Q: The target is a bacterial MmcQ/YjbR family DNA-binding protein: MPRLKPLTRLRRLCLALPDAHEVEAWGAPTFRVKNRIFAMYAQPDNHHGAGREGVWIKAHAENQRLMVRAEPKRYFVPPYVGPKGWVGVFLDGPPAVDWETLGELLRDAWVATAPAKLRGRA

The starting design is a 70-residue minibinder: EEEEEEAEEEEEEELDDEEWEAKMKEAQALYRAMKRSGDVSEEAIERLLRELPPVMDDDERAMVLFALLN

Co-folded model of the target and the binder:
């Protein structure tokens, strides 16, 4: 197998975070800590991607604007939650996905979502 | 030690994991029925919103509505 599917790699990154778990909800895989969503997979034939495969990740509005401005072929403003500061990451390239950066974004989303007591244990 | 679902009590509503899962299961069943039937009437949407866990964060509520209408 020359490479893993994007969803498989995404799952590995999300579920490696402490107490993270996956719930399939609203037609999509969602990744959560204490049942609060920090990331959602967006498949191309669904309501979000305009034919693109992606992941929506909880972030901050300032970082979202900087990332989308700097690399619009990698990052996008997702529907509905974009104004709340979430950032979308294209998974279907080109350019090829920067999995190291994606992992950092997911960890930051987890930190922003997890209760303070749990973050101390991580 | 069991009371160490330790962080969920400080400011949030009082749903534990089992209650949350039960409400999510019911709400998702209604969501799937609405998608199958195409019923996105105002009444059906209001019913779904009432079935969601009451402490569901606003980001997820927005995702639900977007997923339903698209």
């Amino acid at each position: 197998m020359p490479r893993l599917k994007p969803l498989t790699r995404l799952r590995r990154l999300c579920l490696a975070l402490p107490d993270a778990h996956e719930v399939e909800a609203w037609g999509a895989p969602t990744f959560r800590v204490k049942n609060r969503i920090f990331a959602m997979y967006a498949q191309p034939d669904n309501h979000h991607g305009a034919g693109r495969e992606g992941v929506w990740i909880k972030a901050h509005a300032e970082n979202q604007r900087l990332m989308v401005r700097a690399e619009p072929k990698r990052y996008f403003v997702p529907p509905y939650v974009g104004p709340k500061g979430w950032v979308g990451v294209f998974l279907d390239g080109p350019p090829a996905v920067d999995w190291e950066t994606l992992g950092e974004l997911l960890r930051d989303a987890w930190v922003a979502t997890a209760p303070a007591k749990l973050r101390g244990r991580a | 030690e069991e009371e160490e679902e330790e962080a969920e009590e400080e400011e949030e509503e009082e749903l534990d994991d089992e209650e949350w899962e039960a409400k999510m299961k019911e709400a998702q069943a209604l969501y799937r029925a609405m998608k199958r039937s195409g019923d996105v009437s105002e009444e059906a949407i209001e019913r779904l919103l009432r079935e969601l866990p009451p402490v569901m964060d606003d980001d997820e509520r927005a995702m639900v509505l977007f997923a339903l209408l698209n």

How does it sit on the target?

A: All structures and binding effects here are computed, not measured. The binder leans on its second and fourth helices. Its Met24, Gln28, Tyr31, Leu52 and Val64 surround target Trp26, while its Glu60 hydrogen-bonds to that tryptophan, forms a salt bridge with target Arg32 and rests against target Ile37. Binder Trp20 lies against target Arg32 and Asn35. Binder Met63 and Phe66 cover a largely hydrophobic patch around target Trp56.

Q: If binder Glu60 is changed to Lys, does the design lose grip?

A: Yes, its predicted grip loosens. Lysine puts a positive charge where glutamate pairs with target Arg32, and it cannot accept a hydrogen bond from target Trp26. That is the likely cause, though the mutant has no reliable pose to inspect.

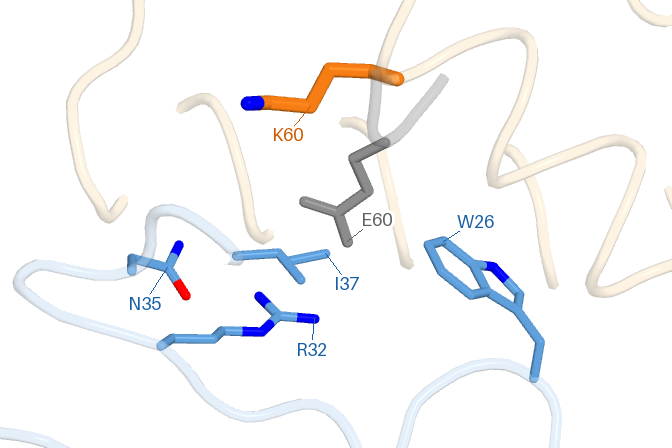
Glu60 to Lys, with the old side chain gray, the new one orange, and target Trp26, Arg32, Asn35 and Ile37 blue. In every panel, a dashed line is a polar contact in that particular model; only those that persist from model to model count as bonds in the text.

Q: Briefly: Ala62 to Pro with Met63 to Asp, and binding?

A: The pair is predicted to impair it. Originally, Ala62 only grazes the target, while Met63 nestles among target Ile37, Trp56, Val81 and Trp86. The new placement is uncertain. Proline may disrupt the fourth helix, and aspartate may suit such nonpolar neighbours poorly.

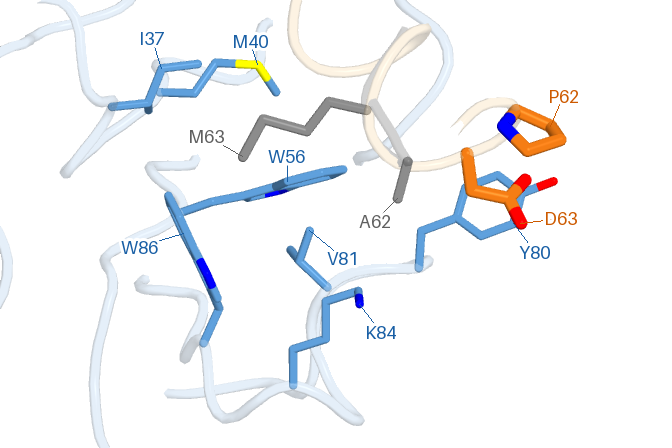
Ala62 to Pro and Met63 to Asp, laid onto the earlier pose near target Ile37, Trp56, Val81 and Trp86.

Q: How does Met24 to Leu with Glu60 to Leu compare with the start?

A: It falls short in predicted affinity, and no dependable pose emerges. Leucine might replace Met24 against target Trp26, but at position 60 it can make neither the salt bridge nor the hydrogen bond. Either change could contribute.

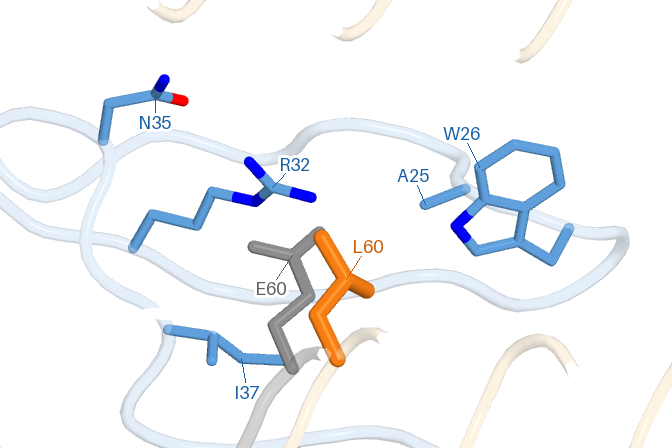
Glu60 to Leu beside target Trp26, Arg32 and Ile37.

Q: Does the Glu60 to Trp mutant bind more tightly than the start?

A: No, it is expected to bind less tightly. Its contacts are unresolved, but a bulky neutral ring presumably cannot stand in for the carboxylate linking target Trp26 and Arg32.

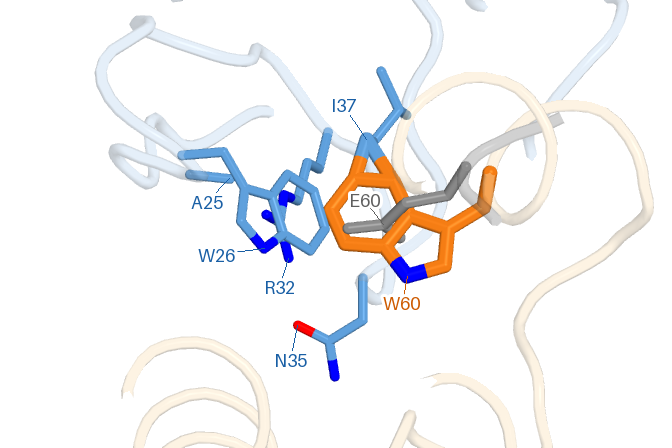
Glu60 to Trp beside target Trp26, Arg32 and Ile37.

Q: Before I put Met24 to Gln with Asp58 to Thr on the order sheet, does it hurt binding?

A: No, the prediction is essentially neutral. Gln24 only brushes target Trp26, where methionine rests against it, and position 58 stays marginal to target Lys84. Neither original side chain seems essential. The start remains the best design so far.

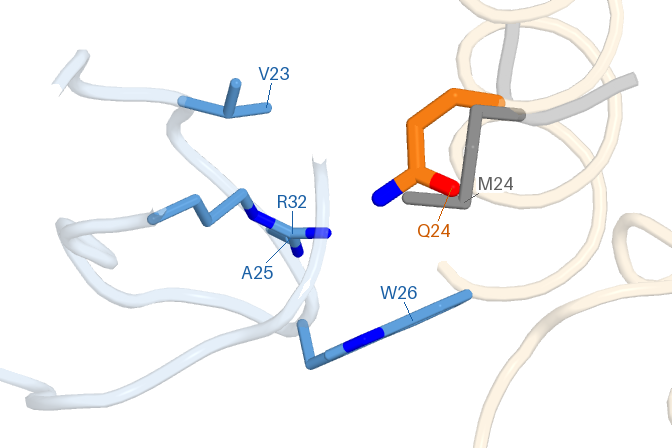
Met24 to Gln near target Val23, Ala25, Trp26 and Arg32.

Q: Is Ala62 to Leu an improvement?

A: Yes, a large predicted improvement. Alanine scarcely reaches target Tyr80, Val81 and Lys84, whereas leucine settles against the valine and lysine. The longer nonpolar side chain probably fills unused space while still suiting a helix. This mutant becomes the best design so far, and Leu62 is carried forward.

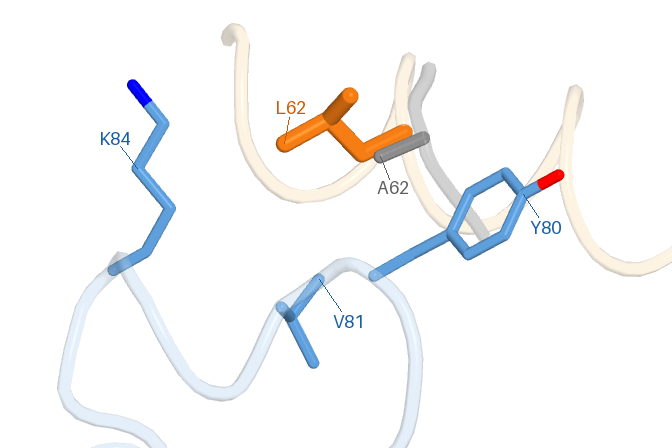
Ala62 to Leu beside target Tyr80, Val81 and Lys84.

Q: Would that design lose grip with Tyr31 to Phe?

A: No, its modelled grip stays about the same. Either ring lies against target Trp26, suggesting that the hydroxyl adds little. Tyr31 stays.

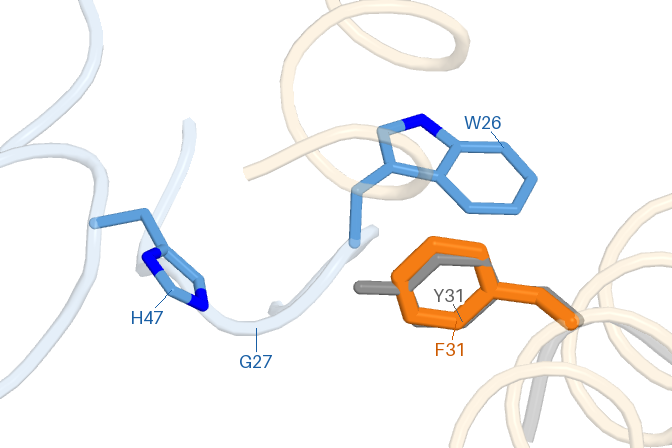
Tyr31 to Phe near target Trp26, Gly27 and His47.

Q: What does Glu60 to Asp do to binding?

A: It impairs predicted binding. Aspartate keeps the salt bridge to target Arg32 and the contact with target Ile37, but loses the hydrogen bond to target Trp26. New contacts elsewhere, including a salt bridge from binder Asp58 to target Lys84, do not compensate. Aspartate is one carbon shorter, so reach appears to matter alongside charge.

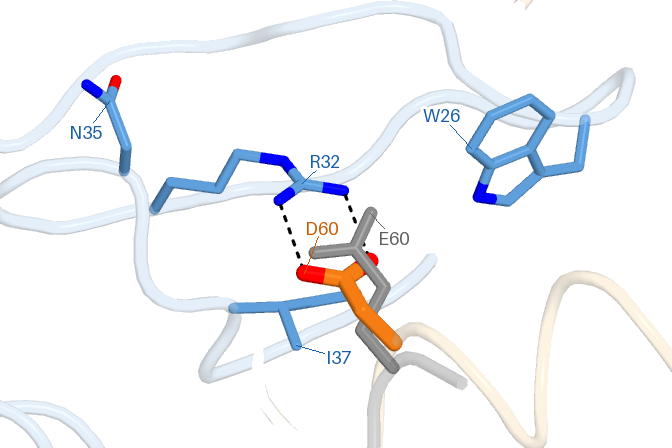
Glu60 to Asp beside target Trp26, Arg32 and Ile37.

Q: How does Tyr31 to Phe with Glu60 to Asp compare with the best design so far?

A: Its computed affinity falls short. Phe31 maintains the contact with target Trp26, but Asp60 again lacks the hydrogen bond to it. The single mutants point to aspartate as the cause.

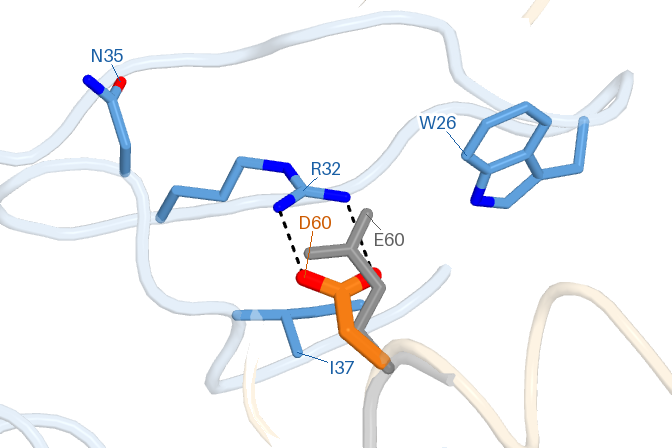
Glu60 to Asp with target Trp26, Arg32, Asn35 and Ile37.

Q: Does Glu60 to Ile with Leu62 to Ile bind more tightly?

A: No, far less tightly in the prediction, with no trustworthy pose. Ile60 cannot make glutamate's polar bonds, and Ile62, branching nearer the backbone, may fit target Val81 and Lys84 less well than leucine. Their shares cannot be separated.

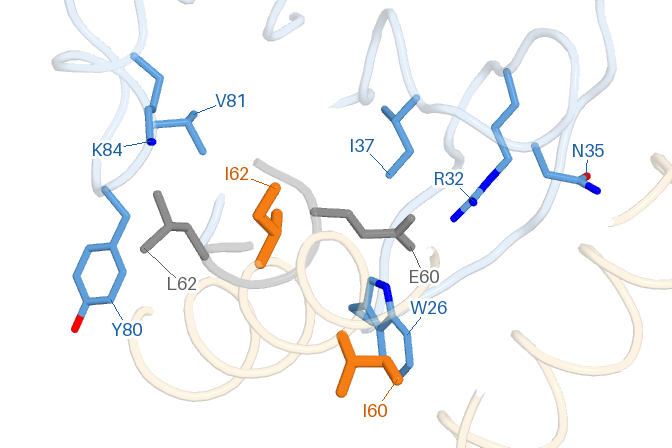
Glu60 to Ile and Leu62 to Ile, laid onto the earlier pose near target Trp26, Arg32, Val81 and Lys84.

Q: Before I order Phe66 to Tyr, does it hurt binding?

A: No, it is modelled as essentially neutral. Tyrosine keeps the ring's contacts with target His47, His48, Trp56, Pro79 and Tyr80, and adds a hydrogen bond to the backbone of target His47. That bond may merely replace one with water. Phe66 stays.

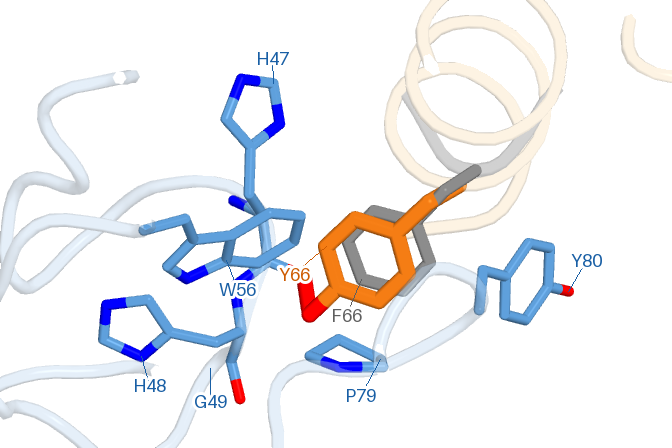
Phe66 to Tyr among target His47, His48, Trp56, Pro79 and Tyr80.

Q: Is Leu52 to Val with Val64 to Ala an improvement?

A: Yes, predicted binding improves greatly. Both original residues touch target Trp26. Ala64 still does, while Val52 has no steady target contact. Binder Leu48 and Met56 now meet that tryptophan as binder Met24 leaves it. Binder Trp20 also gains target Val23, and binder Gln28 loses its hydrogen bond to the backbone of target Glu24.

Smaller side chains may let the target's tryptophan seat better, though neither change can be credited alone. Both join Leu62 in the best design so far.

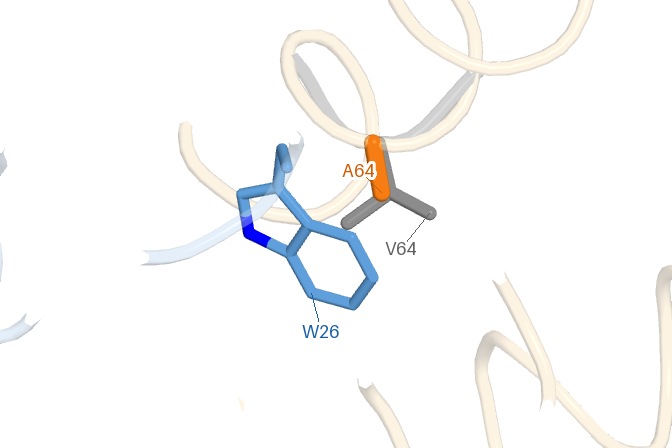
Val64 to Ala beside target Trp26.

Q: Would this design lose grip with Glu60 to Lys and Leu65 to Arg?

A: Yes, its predicted grip loosens sharply, and its placement becomes uncertain. Lys60 probably repels target Arg32, glutamate's partner, while Arg65 puts a charge where leucine leans on target Tyr80. Both may contribute.

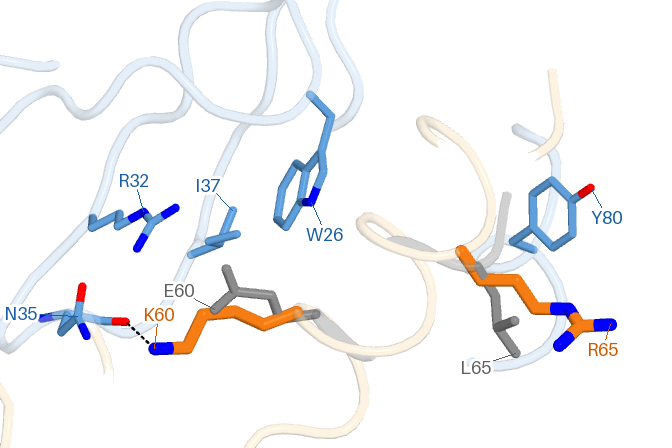
Glu60 to Lys and Leu65 to Arg near target Trp26, Arg32 and Tyr80.

Q: Briefly: Trp20 to Gln and binding?

A: It severely impairs predicted binding. Tryptophan spans target Val23, Arg32 and Asn35, whereas glutamine only skims the asparagine. Losing that broad, flat contact surface is the likely cause.

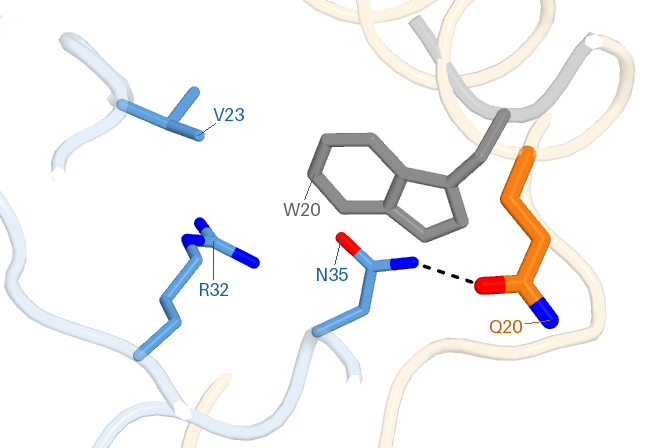
Trp20 to Gln beside target Val23, Arg32 and Asn35.

Q: How does Gln28 to Asn with Glu60 to Asp compare with the best design so far?

A: It falls far short in expected affinity. Asn28 hydrogen-bonds to the target backbone but no longer nestles against target Ala25 and Trp26. Asp60 retains the hydrogen bond and salt bridge here, yet loses its packing against target Trp26 and Ile37. Polar bonds alone apparently cannot preserve the fit.

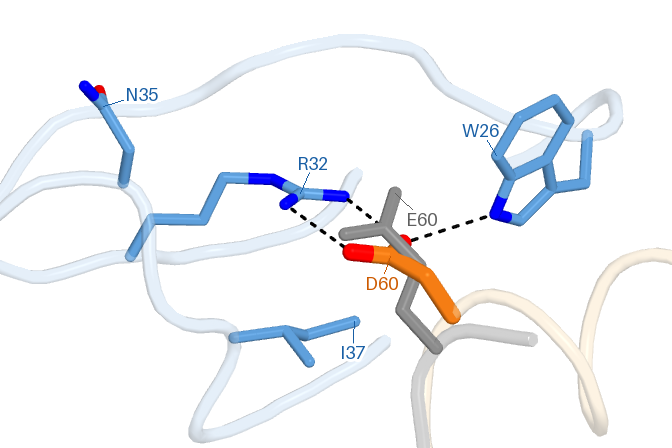
Glu60 to Asp near target Trp26, Arg32 and Ile37.

Q: Does Gln28 to Asn with Ala64 to Ile bind more tightly?

A: No, it is predicted to bind less tightly. Asn28 keeps glutamine's contacts here, and Ile64 still touches target Trp26. However, binder Leu48 and Met56 lose that tryptophan while binder Met24 and Ala27 gain it, hinting at a less favorable seating.

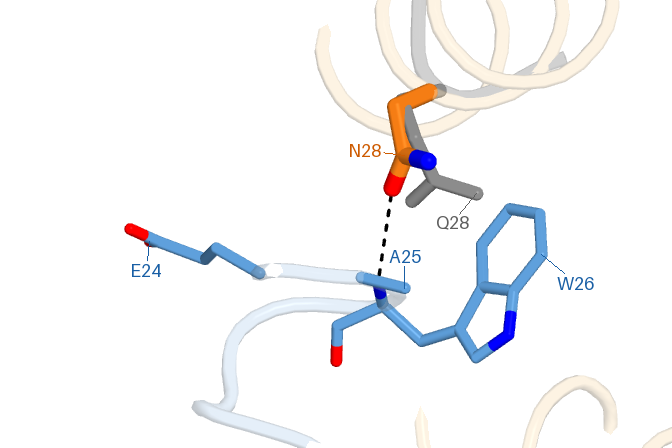
Gln28 to Asn beside target Glu24, Ala25 and Trp26.

Q: Before I order Ala64 to Ile alone, does it hurt binding?

A: Yes, modelled binding suffers badly. Position 64 still meets target Trp26, but that ring loses binder Leu48 and Ala67 and contacts binder Met24 and Val52 instead. The extra bulk plausibly keeps it from settling into its pocket.

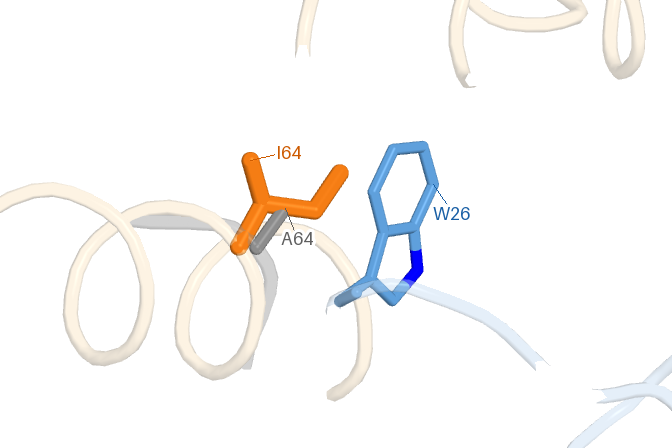
Ala64 to Ile beside target Trp26.

Q: Is Trp20 to Tyr with Asn70 to Ser an improvement?

A: No, it is a large predicted regression. Tyr20 hydrogen-bonds to target Arg32 and the backbone of target Asn35, but gives up tryptophan's packing against target Val23 and Arg32. Position 70, previously peripheral, gains a backbone hydrogen bond to target His48. The lost ring coverage is a plausible cause, though the changes are not separated.

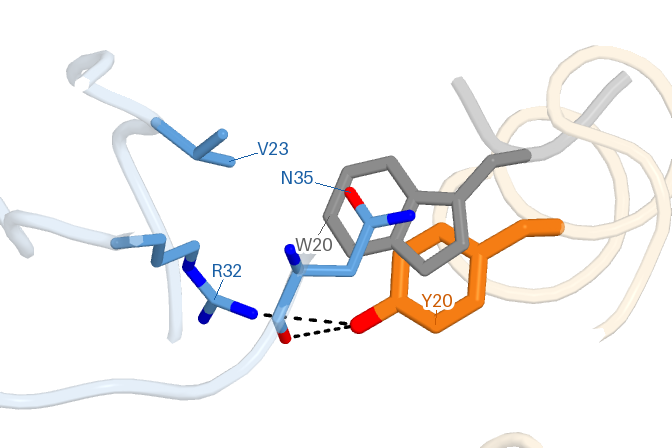
Trp20 to Tyr beside target Val23, Arg32 and Asn35.

Q: Would Gln28 to Asn alone loosen the grip?

A: Yes, the computed grip loosens greatly. Asn28 keeps the hydrogen bond to the backbone of target Trp26 and adds one to that of target Glu24, but stops lying against target Ala25 and Trp26. Salt bridges from binder Asp57 to target Arg36 and binder Asp59 to target Lys84 also vanish. Glutamine's length seems to suit the overall fit. The contacts do not explain why this change and Ala64 to Ile cost less together than separately.

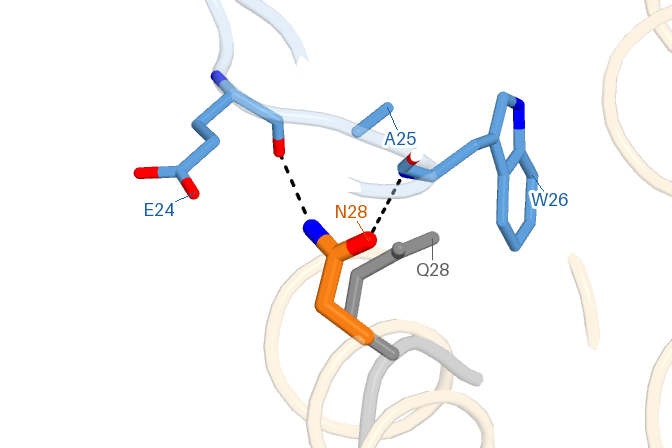
Gln28 to Asn near target Glu24, Ala25 and Trp26.

Q: Which design is best overall?

A: The one carrying Leu52 to Val, Ala62 to Leu and Val64 to Ala. It is predicted to bind far better than the start, with a confidently modelled interface: EEEEEEAEEEEEEELDDEEWEAKMKEAQALYRAMKRSGDVSEEAIERLLREVPPVMDDDERLMALFALLN

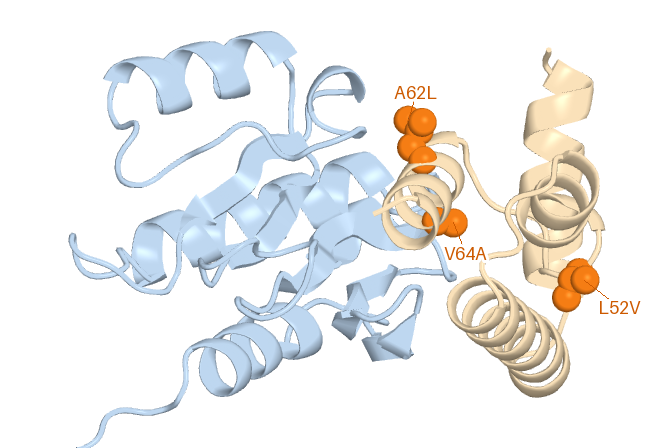
The final complex, with the target pale blue, the binder pale orange and the side chains that differ from the start as orange spheres.

Q: What does this target want from a binder?

A: The predictions favor a roomy, mostly nonpolar pocket for target Trp26, lined by binder Tyr31, Leu48, Met56, Ala67 and a small Ala64, with Val52 as its accompanying change. They favor binder Glu60 for its charge and reach toward target Arg32 and Trp26, binder Gln28 against target Ala25 and Trp26, and binder Trp20 across target Val23, Arg32 and Asn35.

On the neighbouring patch, they favor binder Leu62 against target Val81 and Lys84, alongside the binder's nonpolar Met63 and aromatic position 66. Phenylalanine and tyrosine serve about equally at binder positions 31 and 66.

They disfavor replacing binder Glu60, even with aspartate, shrinking Trp20 or Gln28, enlarging Ala64 to isoleucine, and combining Pro62 with Asp63. An added hydrogen bond is no assurance of better predicted binding, especially when close packing is lost with it.